Swapping interface residues in a minibinder against a LytTR-type domain

The target is an HTH LytTR-type domain-containing protein from Bacteroidales.

Target sequence: MANEINPFFVIENTDEINYIEKCEGYTIITMSNTEQIISDFSLEKLEKLLPSDKFMRVHKAFIVKTSLITEIFQIGNFHQAILKNGKRIPISKRKKCVLLSKLITIK

Starting binder sequence: SFSPEEREIIEFVMLHVENVEEGEEKEFILEMAKSLRKELGDKKKVIRILEEAKKRIKNEKYREMIERIIKAVQ

Modelled complex:
Amino acid sequence: MANEINPFFVIENTDEINYIEKCEGYTIITMSNTEQIISDFSLEKLEKLLPSDKFMRVHKAFIVKTSLITEIFQIGNFHQAILKNGKRIPISKRKKCVLLSKLITIK
Amino acid sequence: SFSPEEREIIEFVMLHVENVEEGEEKEFILEMAKSLRKELGDKKKVIRILEEAKKRIKNEKYREMIERIIKAVQ
């Protein structure tokens, strides 16, 4: 199938993956060159394949390369990550503390 | 027109409305209304921002959620 992604693609292209978004029935992998690749892997499976020291599932619908996060924007109890290219990704309430702890460690 | 700060808040609202977790809609609506009211300090400003966010969103389910947030602000 032309759109099928195998585990070797993910492993071989880890440095080129920026973030992944869940859609109904599929996931979209956004690459550093802005190309978007459709995958039938779940975020759960992709989370297991990606290096946990470089990627984090910040929301039930998103996995992000944490080194790309430049800022956390907050209103009340709601948070979003702002990436180098200006993309904004929601951070679930349950993932906030883990993400902030990871960003402090990276510094 | 909207200030740069107001435009950022409009986009923030849109992002979170479009990604609300299933089963958490009631809590989301109340917490968003409270958070925006505290952040902006003026319910007229909050409603103006929510109306703009609703205008930009195509999906009827998300537009209905914003209407519920507006009611919760009032």

All structures and binding outcomes here are computed, not measured.

Under N19H/F28W/E31M, predicted affinity drops far below that of the starting design, our first reference. Binder H19 keeps the backbone hydrogen bond to target H59 and adds contact with F62, while W28 meets target F78 as the phenylalanine did. M31 cannot make the glutamate's hydrogen bond to target N77. That loss or the bulk of tryptophan may contribute, but the swaps cannot be separated.

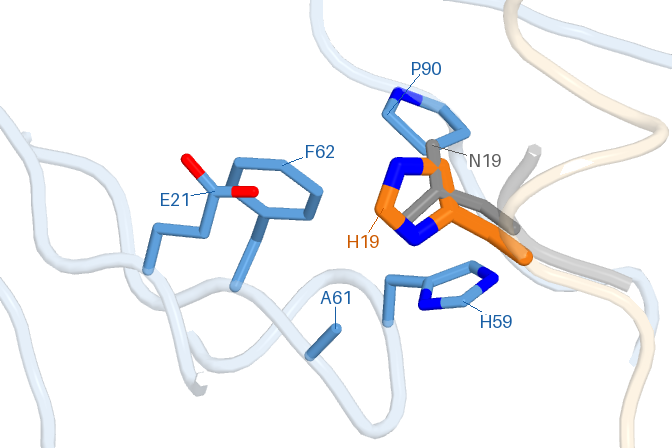
N19H beside target H59, F62 and P90, with the old side chain gray, the new one orange and target residues blue. Here and below, any dashes link polar atoms that lie close in one sampled model; the discussion ignores those that don't recur across predictions.

The E8T/E21N/S35M variant is predicted to bind less tightly than the reference. On the binder's first helix, the short T8 still touches target F73 but gives up the salt bridge to R88, and neighboring I9 loses target I75. Binder N21 and M35 keep their partners, so the visible losses are at positions 8 and 9.

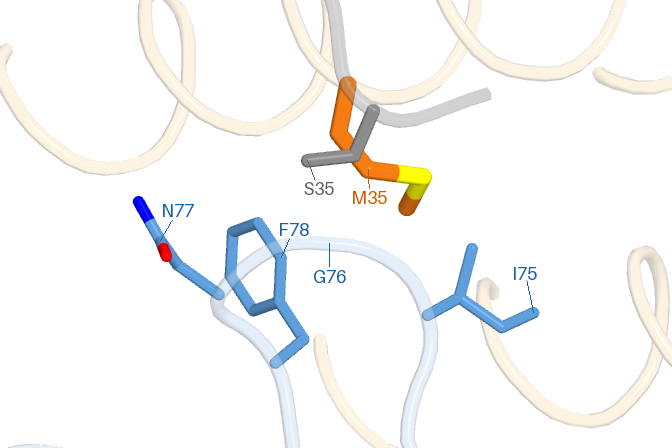
S35M with target I75, G76, N77 and F78.

After I9A/E22K, the binder is expected to hold the target more loosely than the reference does. Alanine hardly reaches target I75, against which the isoleucine rested, and binder E8 stops packing against target R88. The loop swap also puts a positive charge where glutamate grazed target K60, which may be unfavorable, although binder K22 makes no lasting contact.

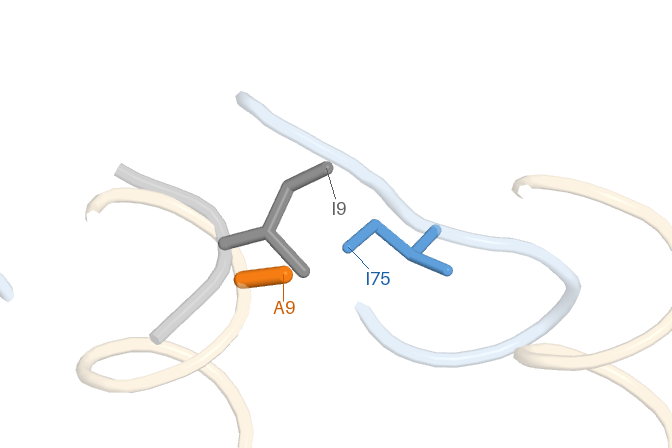
I9A next to target I75.

With F12H/N19H, the binder underperforms the reference in the predictions. H12, on the first helix, keeps the phenylalanine's partners and adds hydrogen bonds to target Q80 and the F78 backbone. Binder H19 trades packing against target H59 for F62, and E8 loses its packing against target R88. New hydrogen bonds may not repay the cost of burying a polar ring among the target's F73, I75 and F78.

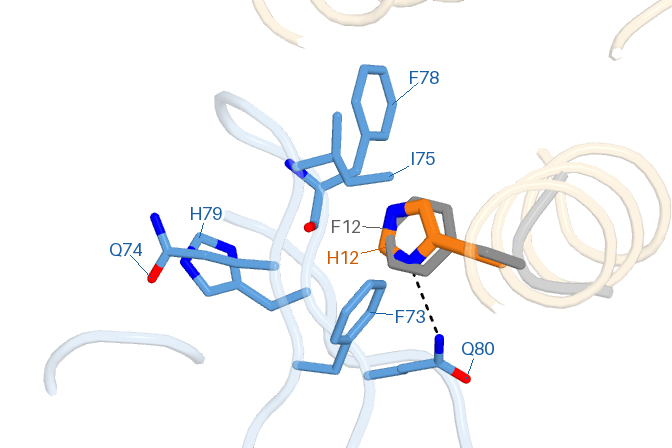
F12H among target F73, I75, F78 and Q80.

The F12M/L15P/H16Y design is computed to perform far worse than the reference. It has no reliable placement on the target, so there are no new contacts to read. Proline lacks the backbone NH that a helix needs, and at position 15 it plausibly distorts the stretch of binder that lay against target F78, Q80 and P90.

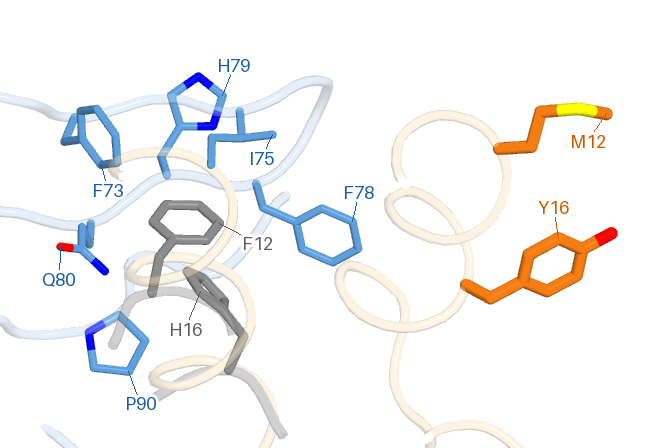
F12M and H16Y laid onto the reference pose, near target F73, F78, H79 and P90.

F12V/L15I/E39K gives a weaker predicted binder than the reference. Binder L15 touched target Q80, R88, I89 and P90, whereas I15 reaches only P90, suggesting that where the side chain branches matters. V12 and K39 keep their partners, but binder N19 loses its backbone hydrogen bond to target H59. Gains elsewhere, such as binder L36 meeting target I75, apparently do not compensate.

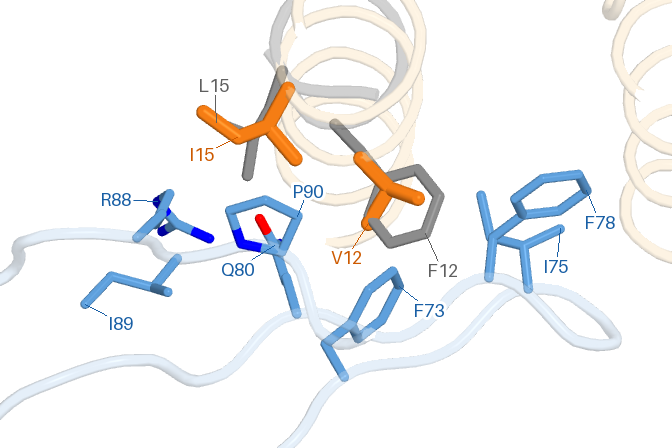
F12V and L15I with target F73, F78, Q80, R88, I89 and P90.

Under F12I/E22D/E39L, modelled affinity goes down from the reference. Binder I12 picks up target Q74 but loses F78, removing a contact between aromatic rings, which may be part of the cost. Binder D22 still only skims target K60, and L39 stays against target I75 while binder S35 comes away from it.

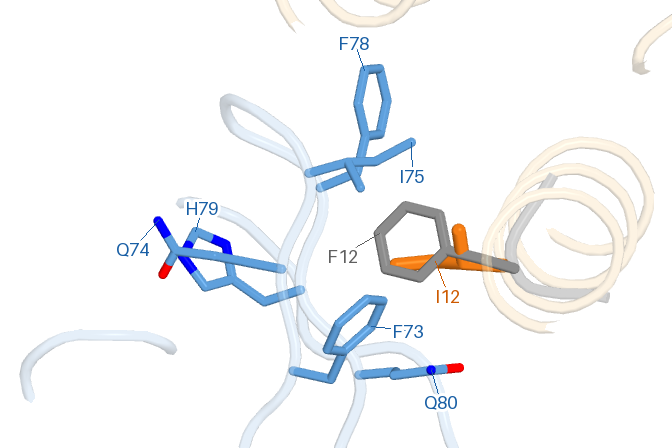
F12I beside target F73, Q74, I75, F78 and Q80.

The E21N/E39L variant is predicted to bind less tightly than the reference. Binder N21 in the loop still meets target K60, and L39 on the second helix still meets target I75, so the contacts do not explain the drop. Removing a negative charge beside that lysine is one possible cause.

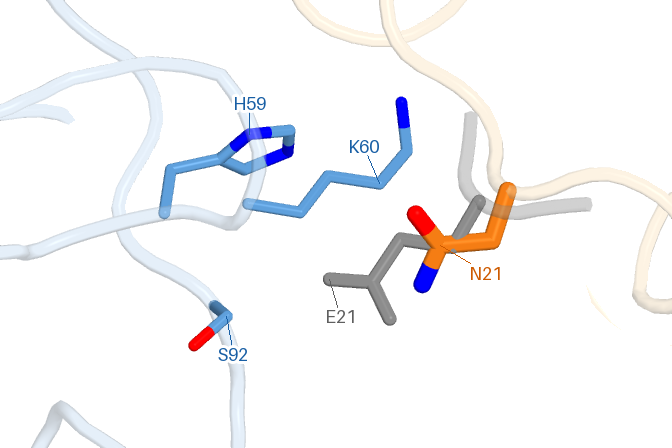
Binder E21N near target H59, K60 and S92.

After E8W/N19L/E21F, the binder's predicted hold is far looser than the reference's, and no dependable bound arrangement emerges. The original polar residues met target R88, H59, P90 and K60. Replacing all three with hydrophobic ones removes the acids beside two positive target side chains, though no single swap can be blamed.

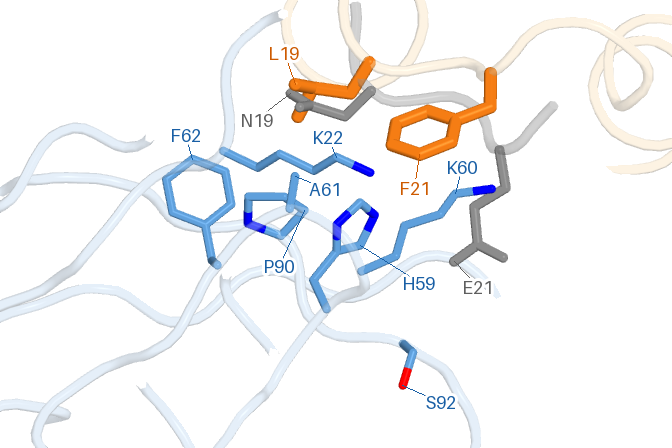
N19L and E21F with target H59, K60, F62 and P90.

With E8Q/M32Y, the binder is computed to underperform the reference. Q8 still lies against target F73 and R88 without the salt bridge, and Y32 stays on target F78. Binder E11 and E31 gain salt bridges to target R88 and K93, and L36 replaces S35 against target I75. These mixed changes offer no clear explanation.

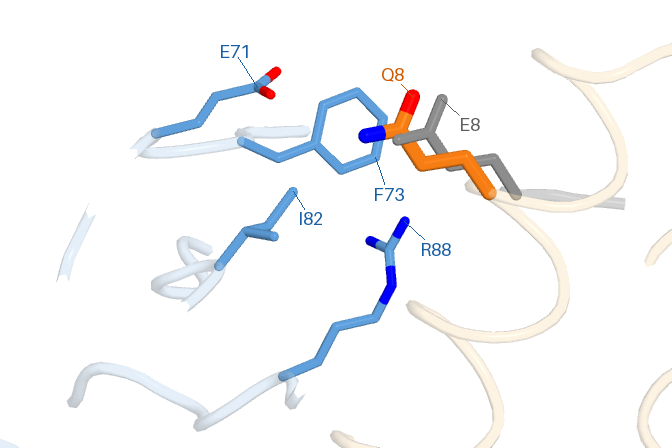
E8Q among target E71, F73, I82 and R88.

The E8M/S35D/E39D design performs on par with the reference in the predictions and is not carried forward. M8 loses the salt bridge to target R88, but binder E11 takes it over. On the second helix, D35 leaves target I75 and hydrogen bonds to the N77 backbone, E31 pairs with target K93, and L36 joins D39 against target I75. Gains and losses may simply cancel.

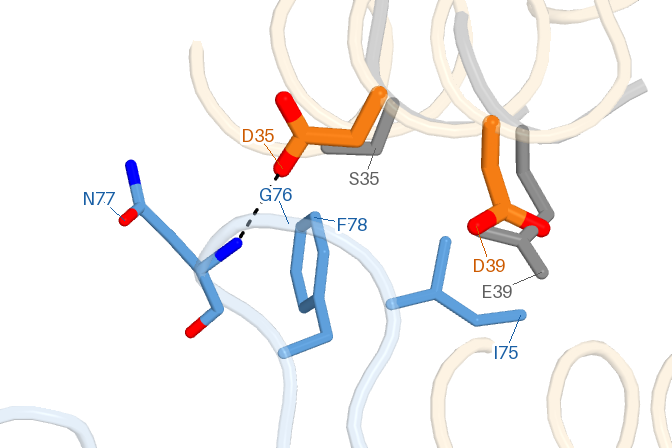
S35D and E39D beside target I75, G76, N77 and F78.

F12V/E21P/E22A gives a far weaker predicted binder than the reference, with no trustworthy docked structure. Valine shrinks the side chain facing target F73, I75 and F78, while the other swaps constrain the binder's loop and strip two acids from near target K60. V12 did dock in an earlier design, which casts some suspicion on the loop changes.

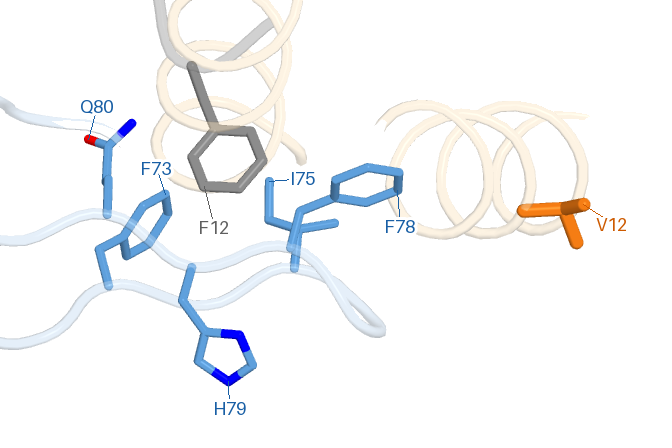
F12V laid onto the reference pose, with target F73, I75, F78 and Q80.

Under E8R/N19F/D42S, predicted affinity goes up, and this design becomes the reference. F19 gives up the backbone hydrogen bond to target H59 but spreads its ring across H59, A61, F62 and P90, a largely nonpolar patch. R8 keeps target F73 and forms a salt bridge with E71. It also sits near the like charge of target R88, which a new salt bridge from binder E11 may offset. Binder L36 gains target I75, and S42 has no stable contact. Positions 8 and 19 are the likely contributors, though neither is tested alone.

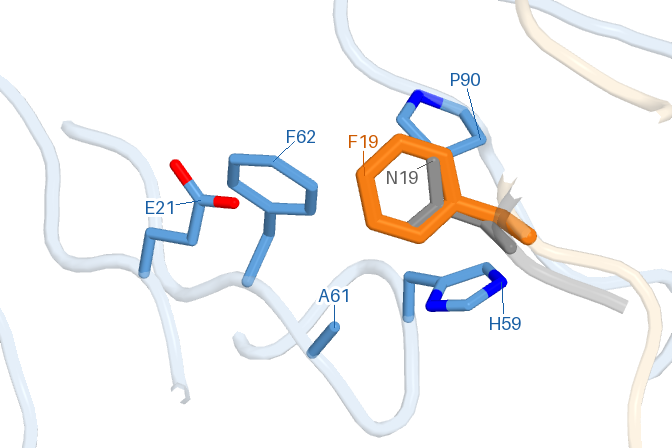
N19F with target H59, A61, F62 and P90.

The H16A/K34A variant is predicted to bind more tightly than the new reference and replaces it, so both swaps carry forward. Binder H16 lay against target F78 and P90 and hydrogen bonded to the H79 backbone, whereas A16 only brushes Q80. Position 34 has no lasting target contact either way. Binder R8 gains a backbone hydrogen bond to target R88, while E31 loses its hydrogen bond to target N77. The contacts alone do not account for the gain. Alanine may stabilize the helices, or spare the cost of burying a histidine.

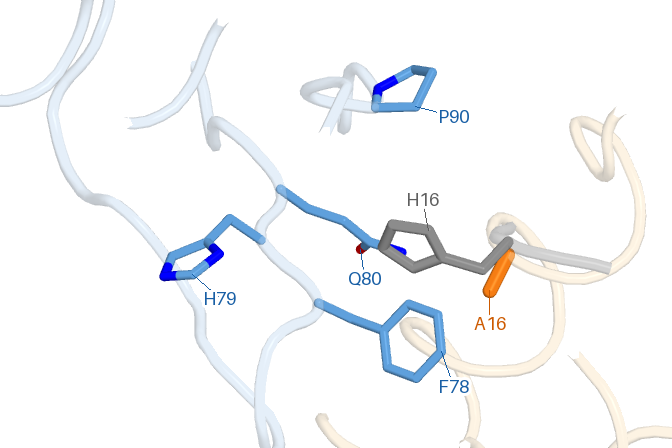
H16A near target F78, H79, Q80 and P90.

After F12L/F19N, the binder is expected to hold on far more loosely than this reference does. L12 retains the phenylalanine's packing partners but loses the backbone hydrogen bond to target Q80. N19 touches only target P90, leaving H59, A61 and F62, and does not recover its original hydrogen bond. Binder R8 also loses its backbone bond to target R88. Both missing rings plausibly matter.

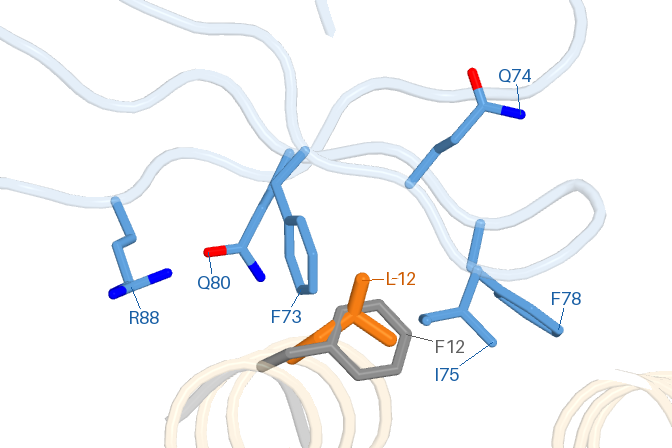
F12L among target F73, Q74, I75, F78 and Q80.

With L15F/E39D, the binder underperforms the reference by a wide predicted margin. F15 meets the same target residues as leucine, but binder E11 loses packing against target R88 and F19 loses target A61, as though the larger ring displaces its neighbors. The shorter D39 scarcely reaches target I75. E39D appeared earlier in a design that held level, so L15F is the likelier cause.

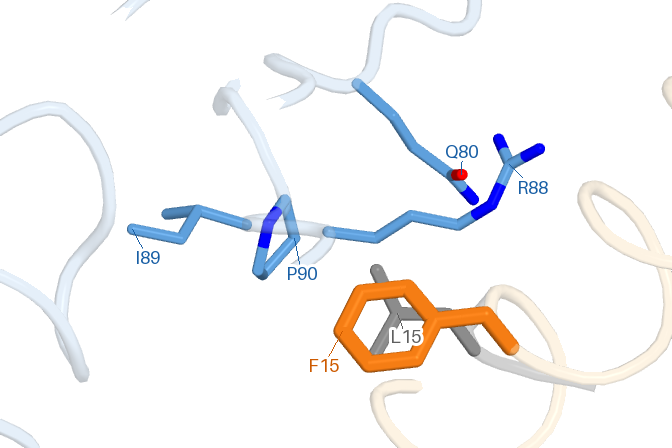
L15F with target Q80, R88, I89 and P90.

The R8F/S35Q design is computed to perform far worse than the reference. F8 rests against target F73 and R88 but lacks the salt bridge to E71 and the backbone hydrogen bond to R88. Q35 settles against target G76, while binder E21 loses its salt bridge to target K60 and E39 leaves target I75. The added packing seems a poor exchange for those charge pairs.

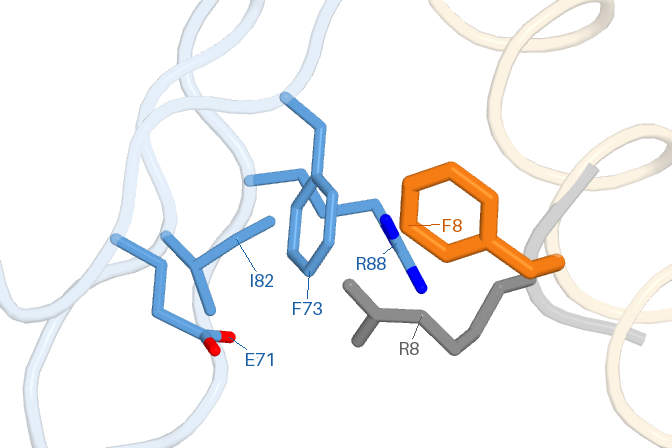
R8F beside target E71, F73, I82 and R88.

F12Y/F28M gives a far weaker predicted binder than the reference. Y12 keeps the phenylalanine's contacts and M28 still meets target F78. The losses lie elsewhere: binder M32 leaves target F78, E39 leaves target I75, and the salt bridge from binder E21 to target K60 breaks. The added hydroxyl or the missing ring may shift how the helices sit.

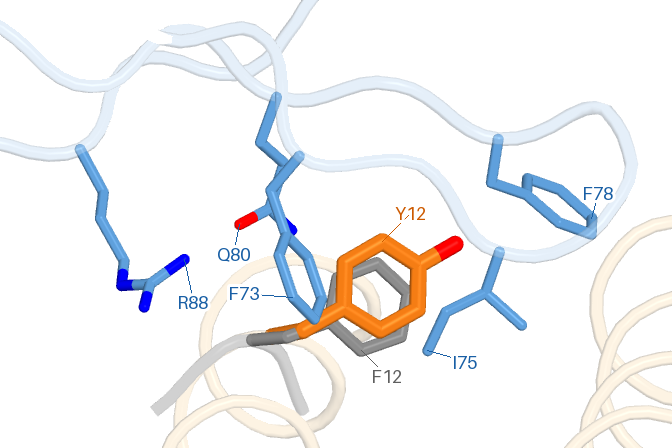
F12Y with target F73, I75, F78, Q80 and R88.

Under R7Q/F19N/E39K, predicted affinity falls below that of the reference. N19 again reaches only target P90, and binder R8 again loses its backbone hydrogen bond to target R88. K39 merely grazes target Q74 and I75, and position 7 has no stable contact before or after. A second loss involving F19N supports the value of that ring.

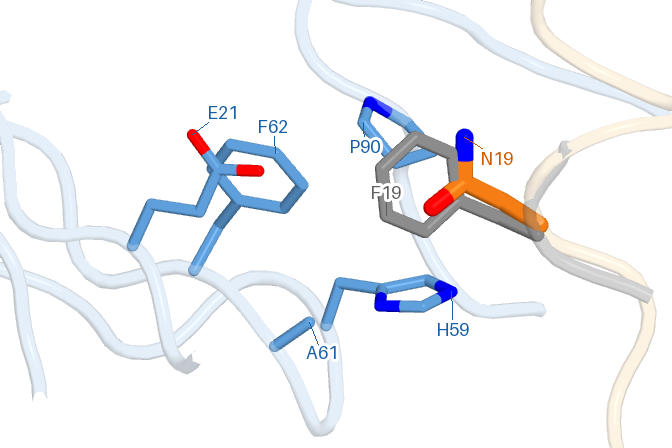
F19N near target H59, A61, F62 and P90.

The best design overall carries E8R/H16A/N19F/K34A/D42S. It is predicted to bind far better than the start, with a confidently modelled interface.

Final binder sequence: SFSPEERRIIEFVMLAVEFVEEGEEKEFILEMAASLRKELGSKKKVIRILEEAKKRIKNEKYREMIERIIKAVQ

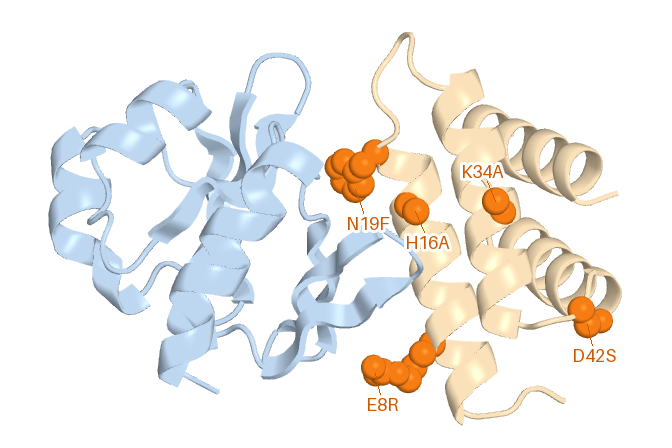
The final complex, with the target pale blue, the binder pale orange and the side chains that differ from the start as orange spheres.

For this target, the predictions favor closely fitted hydrophobic side chains along the binder's first helix: F12 against target F73, I75, F78 and Q80, L15 against target Q80, R88, I89 and P90, and F19 against target H59, A61, F62 and P90. Binder F28 and M32 add cover for target F78, and I9 and E39 do so for target I75. Around this core, they favor complementary charges, with binder R8, E11, E21 and E31 paired to target E71, R88, K60 and K93 respectively. Alanines at binder positions 16 and 34 are favored together, despite making little or no contact.

The predictions disfavor designs that replace binder F12, even with tyrosine or leucine, put proline, isoleucine or phenylalanine at 15, return 19 to asparagine, or remove the acid at 21. Those swaps always come with others, so each preference is an inference. Extra hydrogen bonds alone are a poor guide to predicted affinity here: the design with H12 adds them and loses, while both improvements give some up.